Client: A methionine on one of the target's helices is surrounded by loops from my nanobody. The target is a STAS-like domain-containing protein from Gammaproteobacteria.

Target sequence: MNTIKVFELSGKNAVSIQGGRKLHEKIKDDLLAGRSVELDFEGVKIFASPFFNSSIGVFIKDIPIQTLMQRLEVKNLEQNGKELLNHVIDNAIRYYKSEGSIKNAFDEDPSEH

Starting nanobody: QVQLVESGGGLVQPGGSLRLSCAASGFYLRIHDMYWVRQAPGKGPEWLSHMAAITGTTKYTDSVKGRFTISRDNAKNTLYLQMNSLKPDDTAVYYCVAVNVMIRGLEYWGQGTQVTVSS

Backbone model:
Amino acid sequence: MNTIKVFELSGKNAVSIQGGRKLHEKIKDDLLAGRSVELDFEGVKIFASPFFNSSIGVFIKDIPIQTLMQRLEVKNLEQNGKELLNHVIDNAIRYYKSEGSIKNAFDEDPSEH
Amino acid sequence: QVQLVESGGGLVQPGGSLRLSCAASGFYLRIHDMYWVRQAPGKGPEWLSHMAAITGTTKYTDSVKGRFTISRDNAKNTLYLQMNSLKPDDTAVYYCVAVNVMIRGLEYWGQGTQVTVSS
């Protein structure tokens, strides 16, 4: 388990694409190698969709969502940040599903049609 | 606008059956740990059944094991609770609950549906 203190990367404001890409690059190799990552948002106060999409949402293109959920956990995120991140993840799944990448968004599930 | 909407409750005689539905909108139900929780008047909540995110592995509390079955239809984004051999003690408001497995502390509750088991 590798714990990343997001405040040390973004400071108080997790809002920019560049900040999100920085976090993405910090965790990408661990996630792809099958290691678990925990993101600690203690101290981060302001959130925006560009940050969450460029840091986390983009993984959904190339990593099955069940694999991502097994390897990535987020803690100490304030309620509005939790809701925004959940919305970003939902939108990313819908986006790749609409592009015909539904298999990439979900691993095989016999109940899924 | 995240929403869980339960339906299918009602009045049923002892020994009867009901099927509860929980329709989710604004998020994918499949990627959340899903629960059925009931609350009888004057009692604390009882977490009856669990369906794990993705895999769909199920667990039940002893009071309903063998009588209740949790299931999921991912295409309809809907959770179900099949309730058989109902008893007066099953009388409660039944809630559908979604717990996010990546985002610690994020959960959603429906408004609940009343189940009354009575002669």
């Amino acid at each position: 388990m590798n714990t990343i203190k997001v405040f040390e990367l973004s400071g108080k404001n997790a809002v920019s694409i560049q900040g999100g890409r920085k976090l993405h690059e910090k965790i990408k190799d661990d996630l792809l190698a099958g290691r678990s990552v925990e993101l600690d948002f203690e101290g981060v106060k302001i959130f925006a969709s560009p940050f969450f999409n460029s840091s986390i949402g983009v993984f959904i293109k190339d990593i099955p969502i069940q694999t991502l959920m097994q390897r990535l956990e987020v803690k100490n995120l304030e309620q509005n940040g939790k809701e925004l991140l959940n919305h970003v993840i939902d939108n990313a799944i819908r986006y790749y599903k609409s592009e015909g990448s539904i298999k990439n968004a979900f691993d095989e599930d016999p109940s899924e049609h | 606008q995240v929403q869980l909407v339960e339906s299918g409750g009602g009045l049923v005689q002892p020994g009867g059956s009901l099927r509860l539905s929980c329709a989710a909108s604004g998020f994918y139900l499949r990627i959340h740990d899903m629960y059925w929780v009931r609350q009888a008047p004057g009692k604390g909540p009882e977490w009856l059944s669990h369906m794990a995110a993705i895999t769909g592995t199920t667990k039940y509390t002893d009071s309903v094991k063998g009588r209740f079955t949790i299931s999921r239809d991912n295409a309809k984004n809907t959770l179900y609770l099949q309730m058989n051999s109902l008893k007066p003690d099953d009388t409660a408001v039944y809630y559908c609950v979604a717990v996010n497995v990546m985002i610690r502390g994020l959960e959603y509750w429906g408004q609940g549906t009343q189940v009354t088991v009575s002669s």

Consultant: That is the target's M69, numbering each chain sequentially rather than by an antibody scheme. The site also takes in neighboring helices, a strand around V74 and a loop carrying F106. All structures and binding effects here are computed estimates, untested by experiment.

Client: What does R104L do in the binder's CDR3?

Consultant: R104 forms salt bridges with the target's E38 and E73, lies against the like-charged K75, and shares a backbone hydrogen bond with V74. The mutant ranks worse than the starting design. Leucine keeps the backbone bond and touches E73, but the salt bridges are gone. Pairing with the glutamates probably outweighs any repulsion from K75.

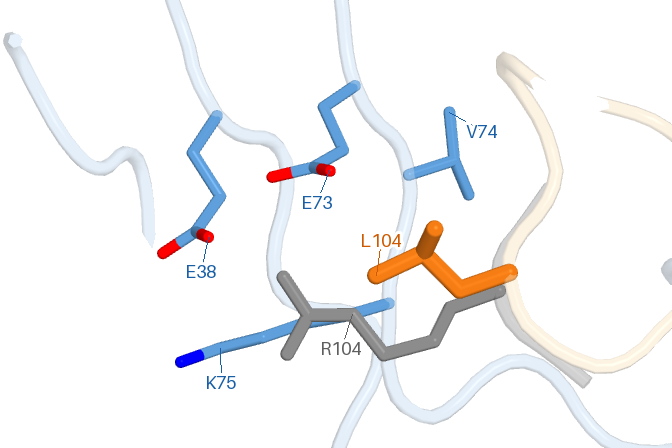
R104L near the target's E38, E73, V74 and K75, with the old side chain gray, the new one orange and target residues blue. These views use one predicted model apiece and draw its polar contacts as dashes; the text counts only contacts that most of the models share.

Client: And I54F, in CDR2?

Consultant: I54 rests against the target's Q66 and M69. This mutant ranks better and becomes the best design so far. Phenylalanine keeps those contacts and reaches I65, while the binder's M102 picks up the target's L85. The larger ring likely covers more of this helix's nonpolar surface.

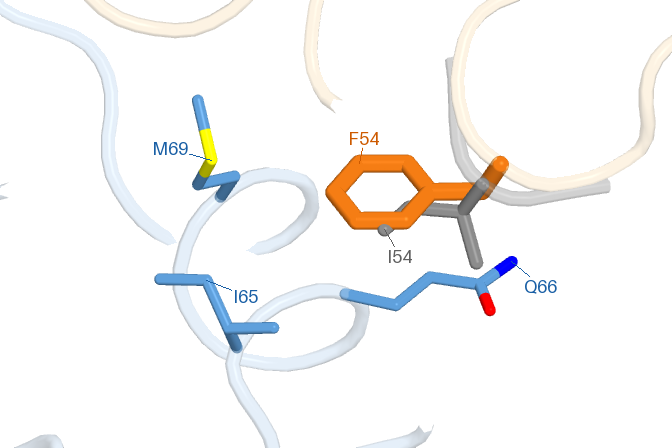
I54F beside the target's I65, Q66 and M69.

Client: With F54 in place, how does I31N fare?

Consultant: I31, in CDR1, touches the target's M69. The mutant ranks worse, so isoleucine stays. Asparagine still meets M69, but a polar amide is probably a poorer partner for methionine than a hydrocarbon side chain.

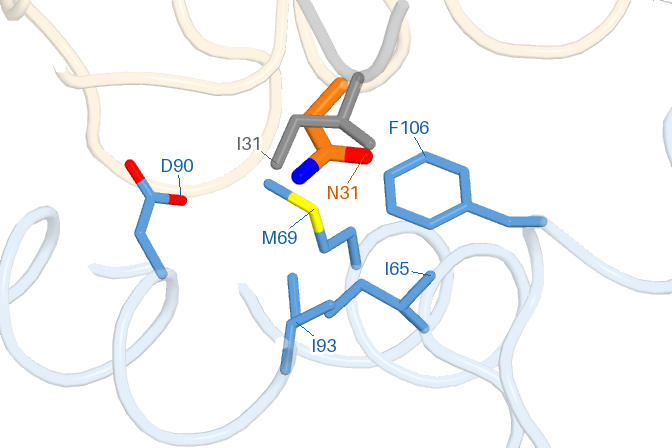
I31N with the target's I65, M69, I93 and F106.

Client: What about G105P, in CDR3?

Consultant: G105 only grazes the target's K82. With proline the design ranks far worse, and the change is dropped. No reliable binding arrangement emerges, so any explanation is tentative. Glycine allows backbone angles that proline forbids, and the loop may need them to position its neighbors.

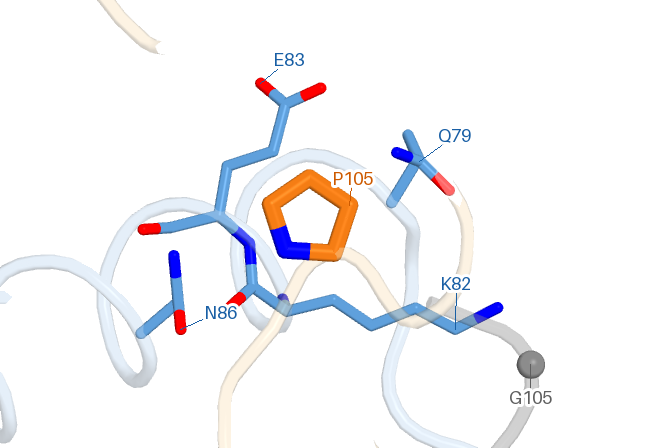
G105P, laid onto the earlier design's pose, near the target's Q79, K82, E83 and N86.

Client: Suppose Y28F and V101I go in together.

Consultant: Y28, in CDR1, lies against the target's D90, I93 and R94, and V101, in CDR3, touches M69. The pair ranks better, and both changes join F54 in the best design so far. Each new residue keeps its predecessor's partners. Shedding a hydroxyl and adding a methyl group may improve nonpolar packing, but neither change can be credited separately.

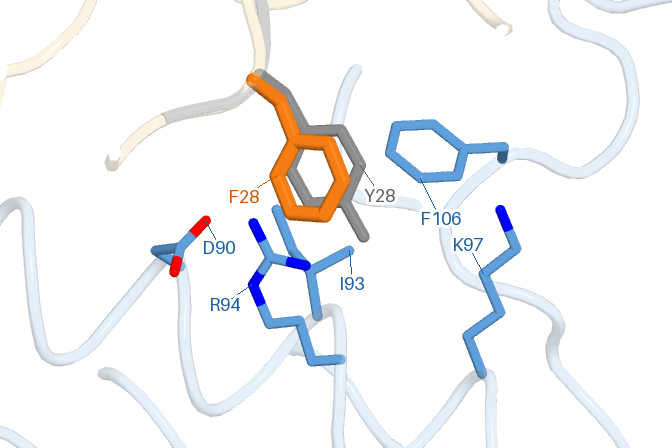
Y28F among the target's D90, I93, R94, K97 and F106.

Client: How does R104A combined with L106D compare?

Consultant: R104 bridges to the target's E38 and E73, while the binder's L106, also in CDR3, sits against K82 and N86. This mutant ranks far worse and is set aside. Alanine keeps the backbone bond to V74 but loses the salt bridges. Aspartate forms one with K82 yet leaves N86, and the binder's I103 trades N86 for V74. The new charge pair apparently cannot make up for what is lost, though the blame cannot be divided.

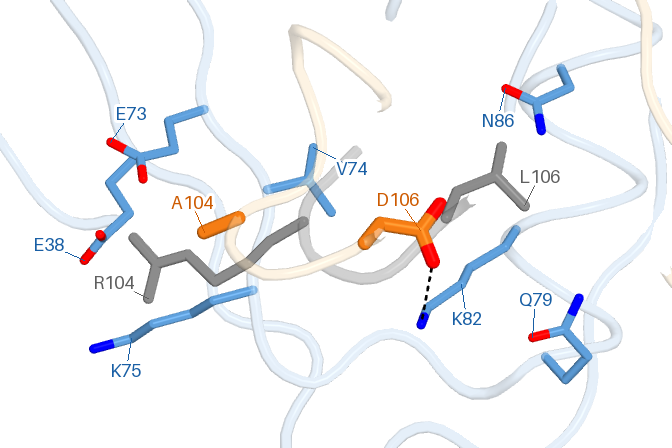
R104A and L106D with the target's E38, E73, V74, K75, K82 and N86.

Client: And I101M with R104Y?

Consultant: I101 touches the target's M69, and R104 pairs with the glutamates. The combination ranks worse, leaving the best design so far unchanged. Methionine keeps M69 and extends to Q70. Tyrosine retains the V74 bond and K75 contact without the salt bridges, and the binder's M102 loses L85. Losing the positive charge is a plausible cause, as with R104L, but methionine's effect is not isolated.

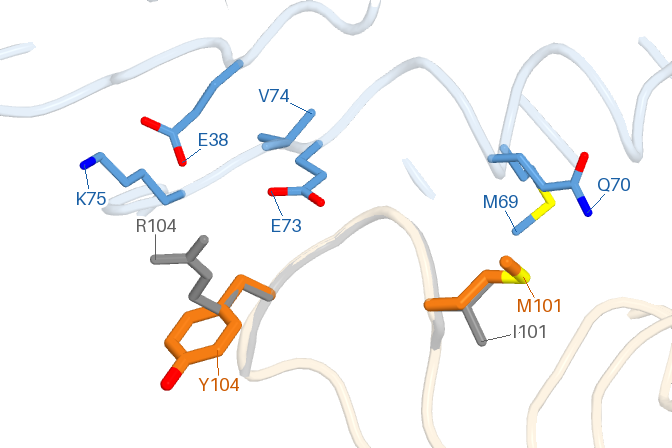
I101M and R104Y with the target's E38, M69, Q70, E73, V74 and K75.

Client: What happens with N100V and G105M?

Consultant: Both CDR3 residues make only glancing contact, N100 with the target's M69 and N86, and G105 with K82. The mutant ranks far worse, and neither change is kept. The modeling cannot place it confidently on the target. As with proline, replacing G105 may disturb the loop's shape, although N100V could contribute too.

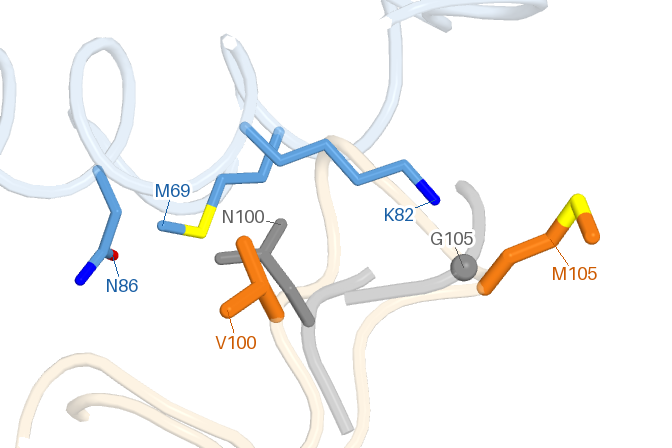
N100V and G105M near the target's M69, K82 and N86.

Client: In CDR1, what about F28L with R30L?

Consultant: F28 lies against the target's D90, I93 and R94. R30 touches the target's F106 and forms a salt bridge with E112. Together the changes rank worse and are left behind. L28 retains only I93, L30 keeps F106 without the salt bridge, and the binder's I31 loses contact with F106. Leucine may cover less of the helix than the ring does, but either change could be responsible.

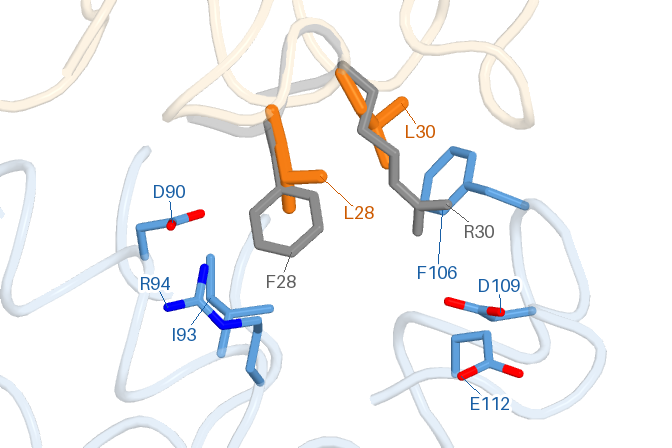
F28L and R30L with the target's D90, I93, R94, F106 and E112.

Client: And F28E alone?

Consultant: It replaces the same ring over the target's D90, I93 and R94. The result ranks worse, so phenylalanine remains. Glutamate forms a salt bridge with the target's K97 but gives up the ring's contacts. This patch seems to reward broad packing more than an exposed charge pair.

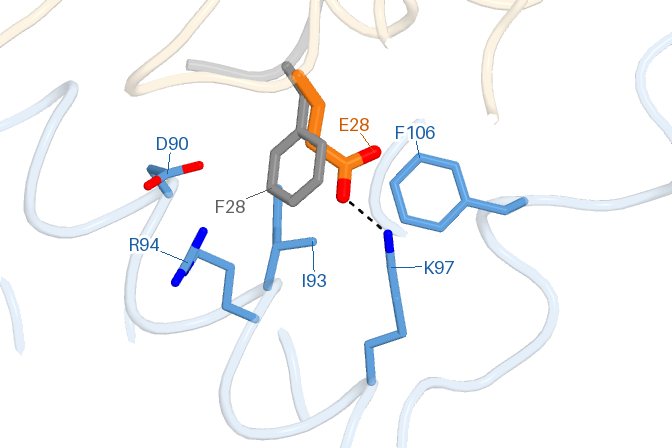
F28E among the target's D90, I93, R94, K97 and F106.

Client: How does L106V fare in CDR3?

Consultant: The binder's L106 rests against the target's K82 and N86. Valine ranks far worse and is not adopted. There is no dependable model of this complex to read contacts from. Valine is shorter and branches next to the backbone, which might spoil either its reach or the loop's shape.

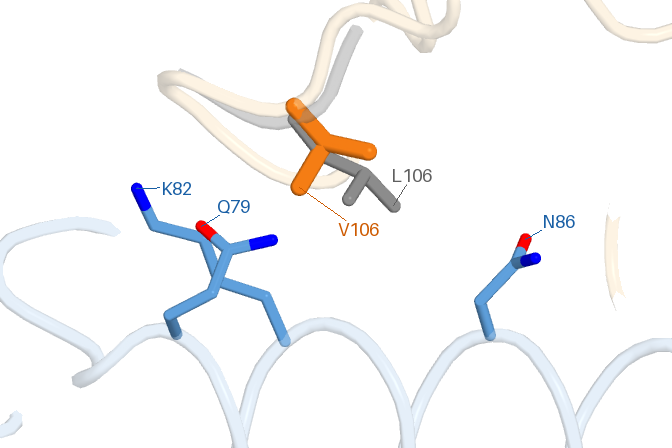
L106V, laid onto the earlier design's pose, near the target's Q79, K82 and N86.

Client: What does H32F do?

Consultant: H32, in CDR1, just brushes the target's N86. The mutant ranks better, making it the best design so far. Phenylalanine also only brushes N86, and the binder's M102 loses L85, so the contacts do not explain the gain. The ring might help support the binder's own loops, but that is conjecture.

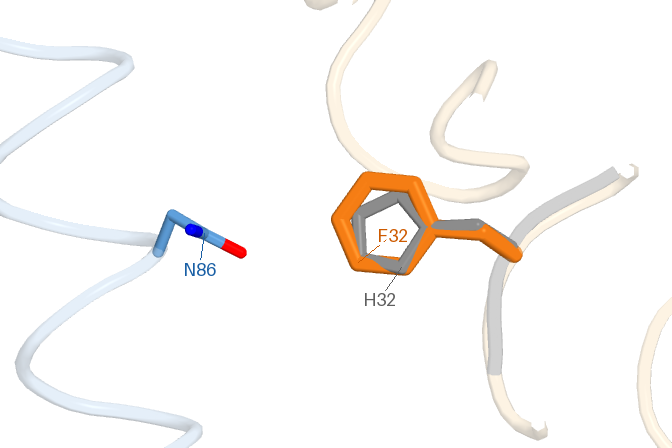
H32F near the target's N86.

Client: With F32 carried forward, what about R30T?

Consultant: In this design R30 touches the target's F106 and has no salt bridge. The mutant ranks about the same, so arginine stays. Threonine keeps F106, and the binder's F54 gains contact with the target's A105. A long, charged side chain appears unnecessary here.

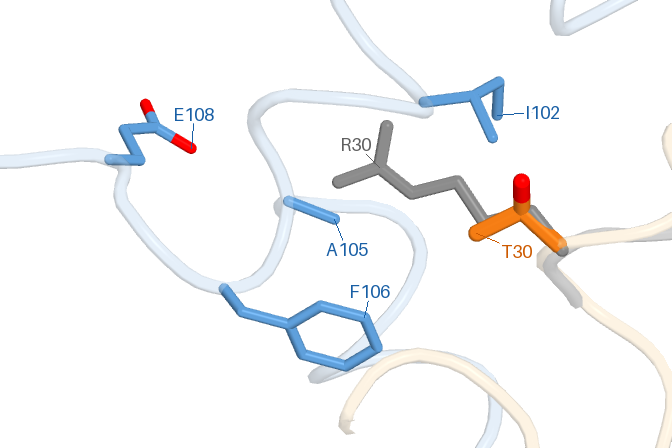
R30T beside the target's I102, A105, F106 and E108.

Client: And R30I?

Consultant: Again the change replaces the arginine against the target's F106. The ranking is essentially unchanged, and R30 is retained. Isoleucine touches the target's F106 and D109. With charged, polar and nonpolar residues faring alike, this position looks tolerant.

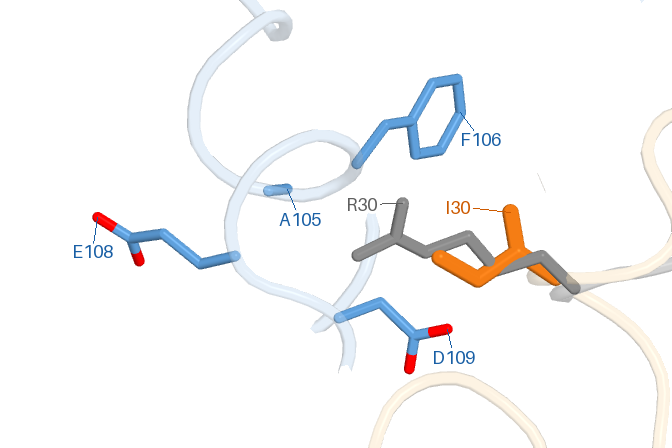
R30I beside the target's A105, F106, E108 and D109.

Client: What about Y108F, at the end of CDR3?

Consultant: The binder's Y108 makes a hydrogen bond with the target's N86. This mutant ranks level with the best design so far, which keeps its tyrosine. Phenylalanine cannot make that bond but still lies against N86. The hydroxyl probably adds little, perhaps because water can satisfy the same groups.

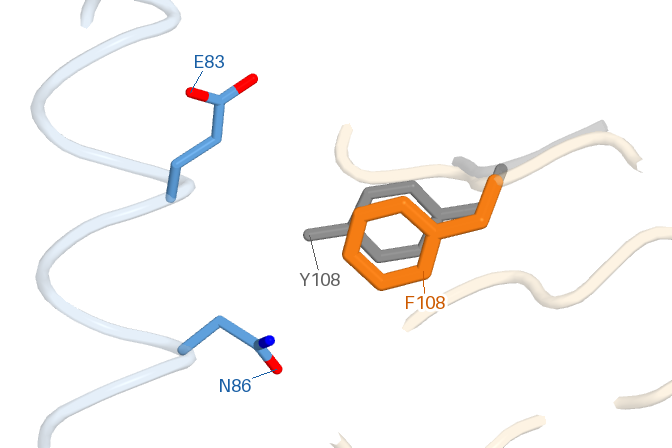
Y108F near the target's E83 and N86.

Client: How do F28H and R104W do together?

Consultant: F28 now contacts the target's I93, R94 and F106, while R104 bridges to E38 and E73 and bonds to V74. The pair ranks far worse and is discarded. Its position on the target is too uncertain to describe. Histidine is more polar than phenylalanine and tryptophan lacks arginine's charge, so both patches may suffer, in unknown proportions.

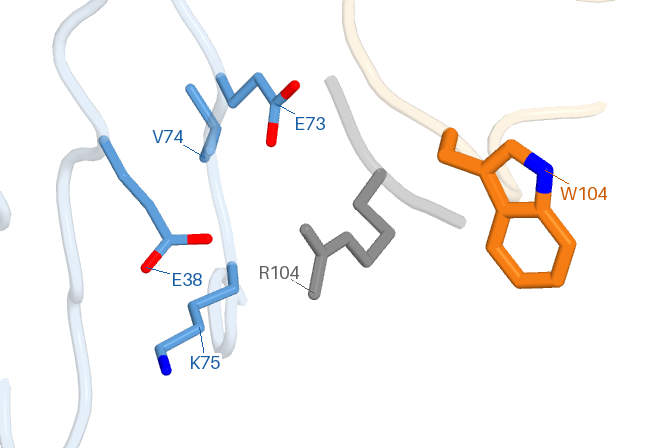
R104W near the target's E38, E73, V74 and K75.

Client: And L106I?

Consultant: The binder's L106 still sits against the target's K82 and N86. Isoleucine ranks far worse, so leucine stays. The new side chain touches the same residues, leaving the drop unexplained by contacts. Like valine, it branches next to the backbone, which suggests that shape matters here beyond hydrophobicity.

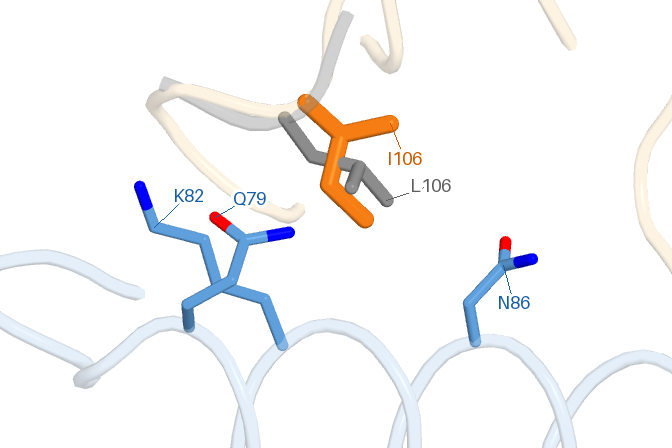
L106I near the target's Q79, K82 and N86.

Client: Which design comes out best overall?

Consultant: The one carrying Y28F, H32F, I54F and V101I. It ranks far better than the start, and its predicted interface is confident.

Final nanobody: QVQLVESGGGLVQPGGSLRLSCAASGFFLRIFDMYWVRQAPGKGPEWLSHMAAFTGTTKYTDSVKGRFTISRDNAKNTLYLQMNSLKPDDTAVYYCVAVNIMIRGLEYWGQGTQVTVSS

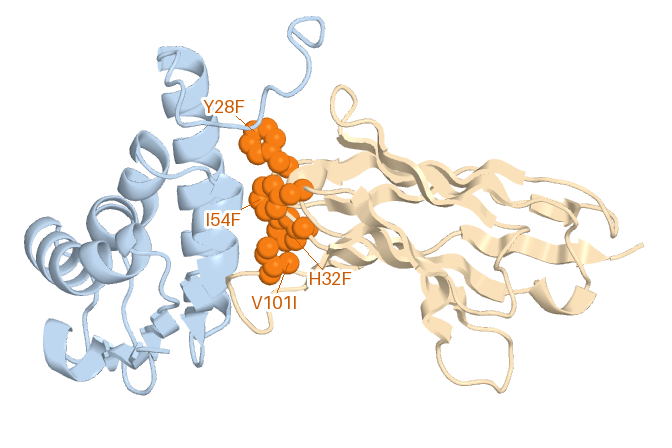
The whole final complex, with the target pale blue, the binder pale orange and side chains that differ from the start as orange spheres.

Client: So what does this target want from a binder?

Consultant: The predictions favor nonpolar side chains around the target's M69, supplied by the binder's I31, F54, I101 and M102, with the F54 ring extending to I65. They favor phenylalanine at binder position 28, over the target's I93, R94 and F106, and at 32, for reasons the contacts leave open.

Along the target's strand, the binder's M102 and R104 make backbone hydrogen bonds with V74, and arginine is the preferred partner for E38 and E73. Against the helix bearing K82 and N86, the modeled interface uses the binder's I103 and L106, with G105 between them. M102 and I103 are never varied, so their importance is inferred from contacts alone.

Binder position 30 accepts threonine or isoleucine, and 108 can do without its hydroxyl. The predictions argue against removing the charge at 104, replacing G105, putting valine or isoleucine at 106, making 31 polar, or trading the ring at 28 for a salt bridge.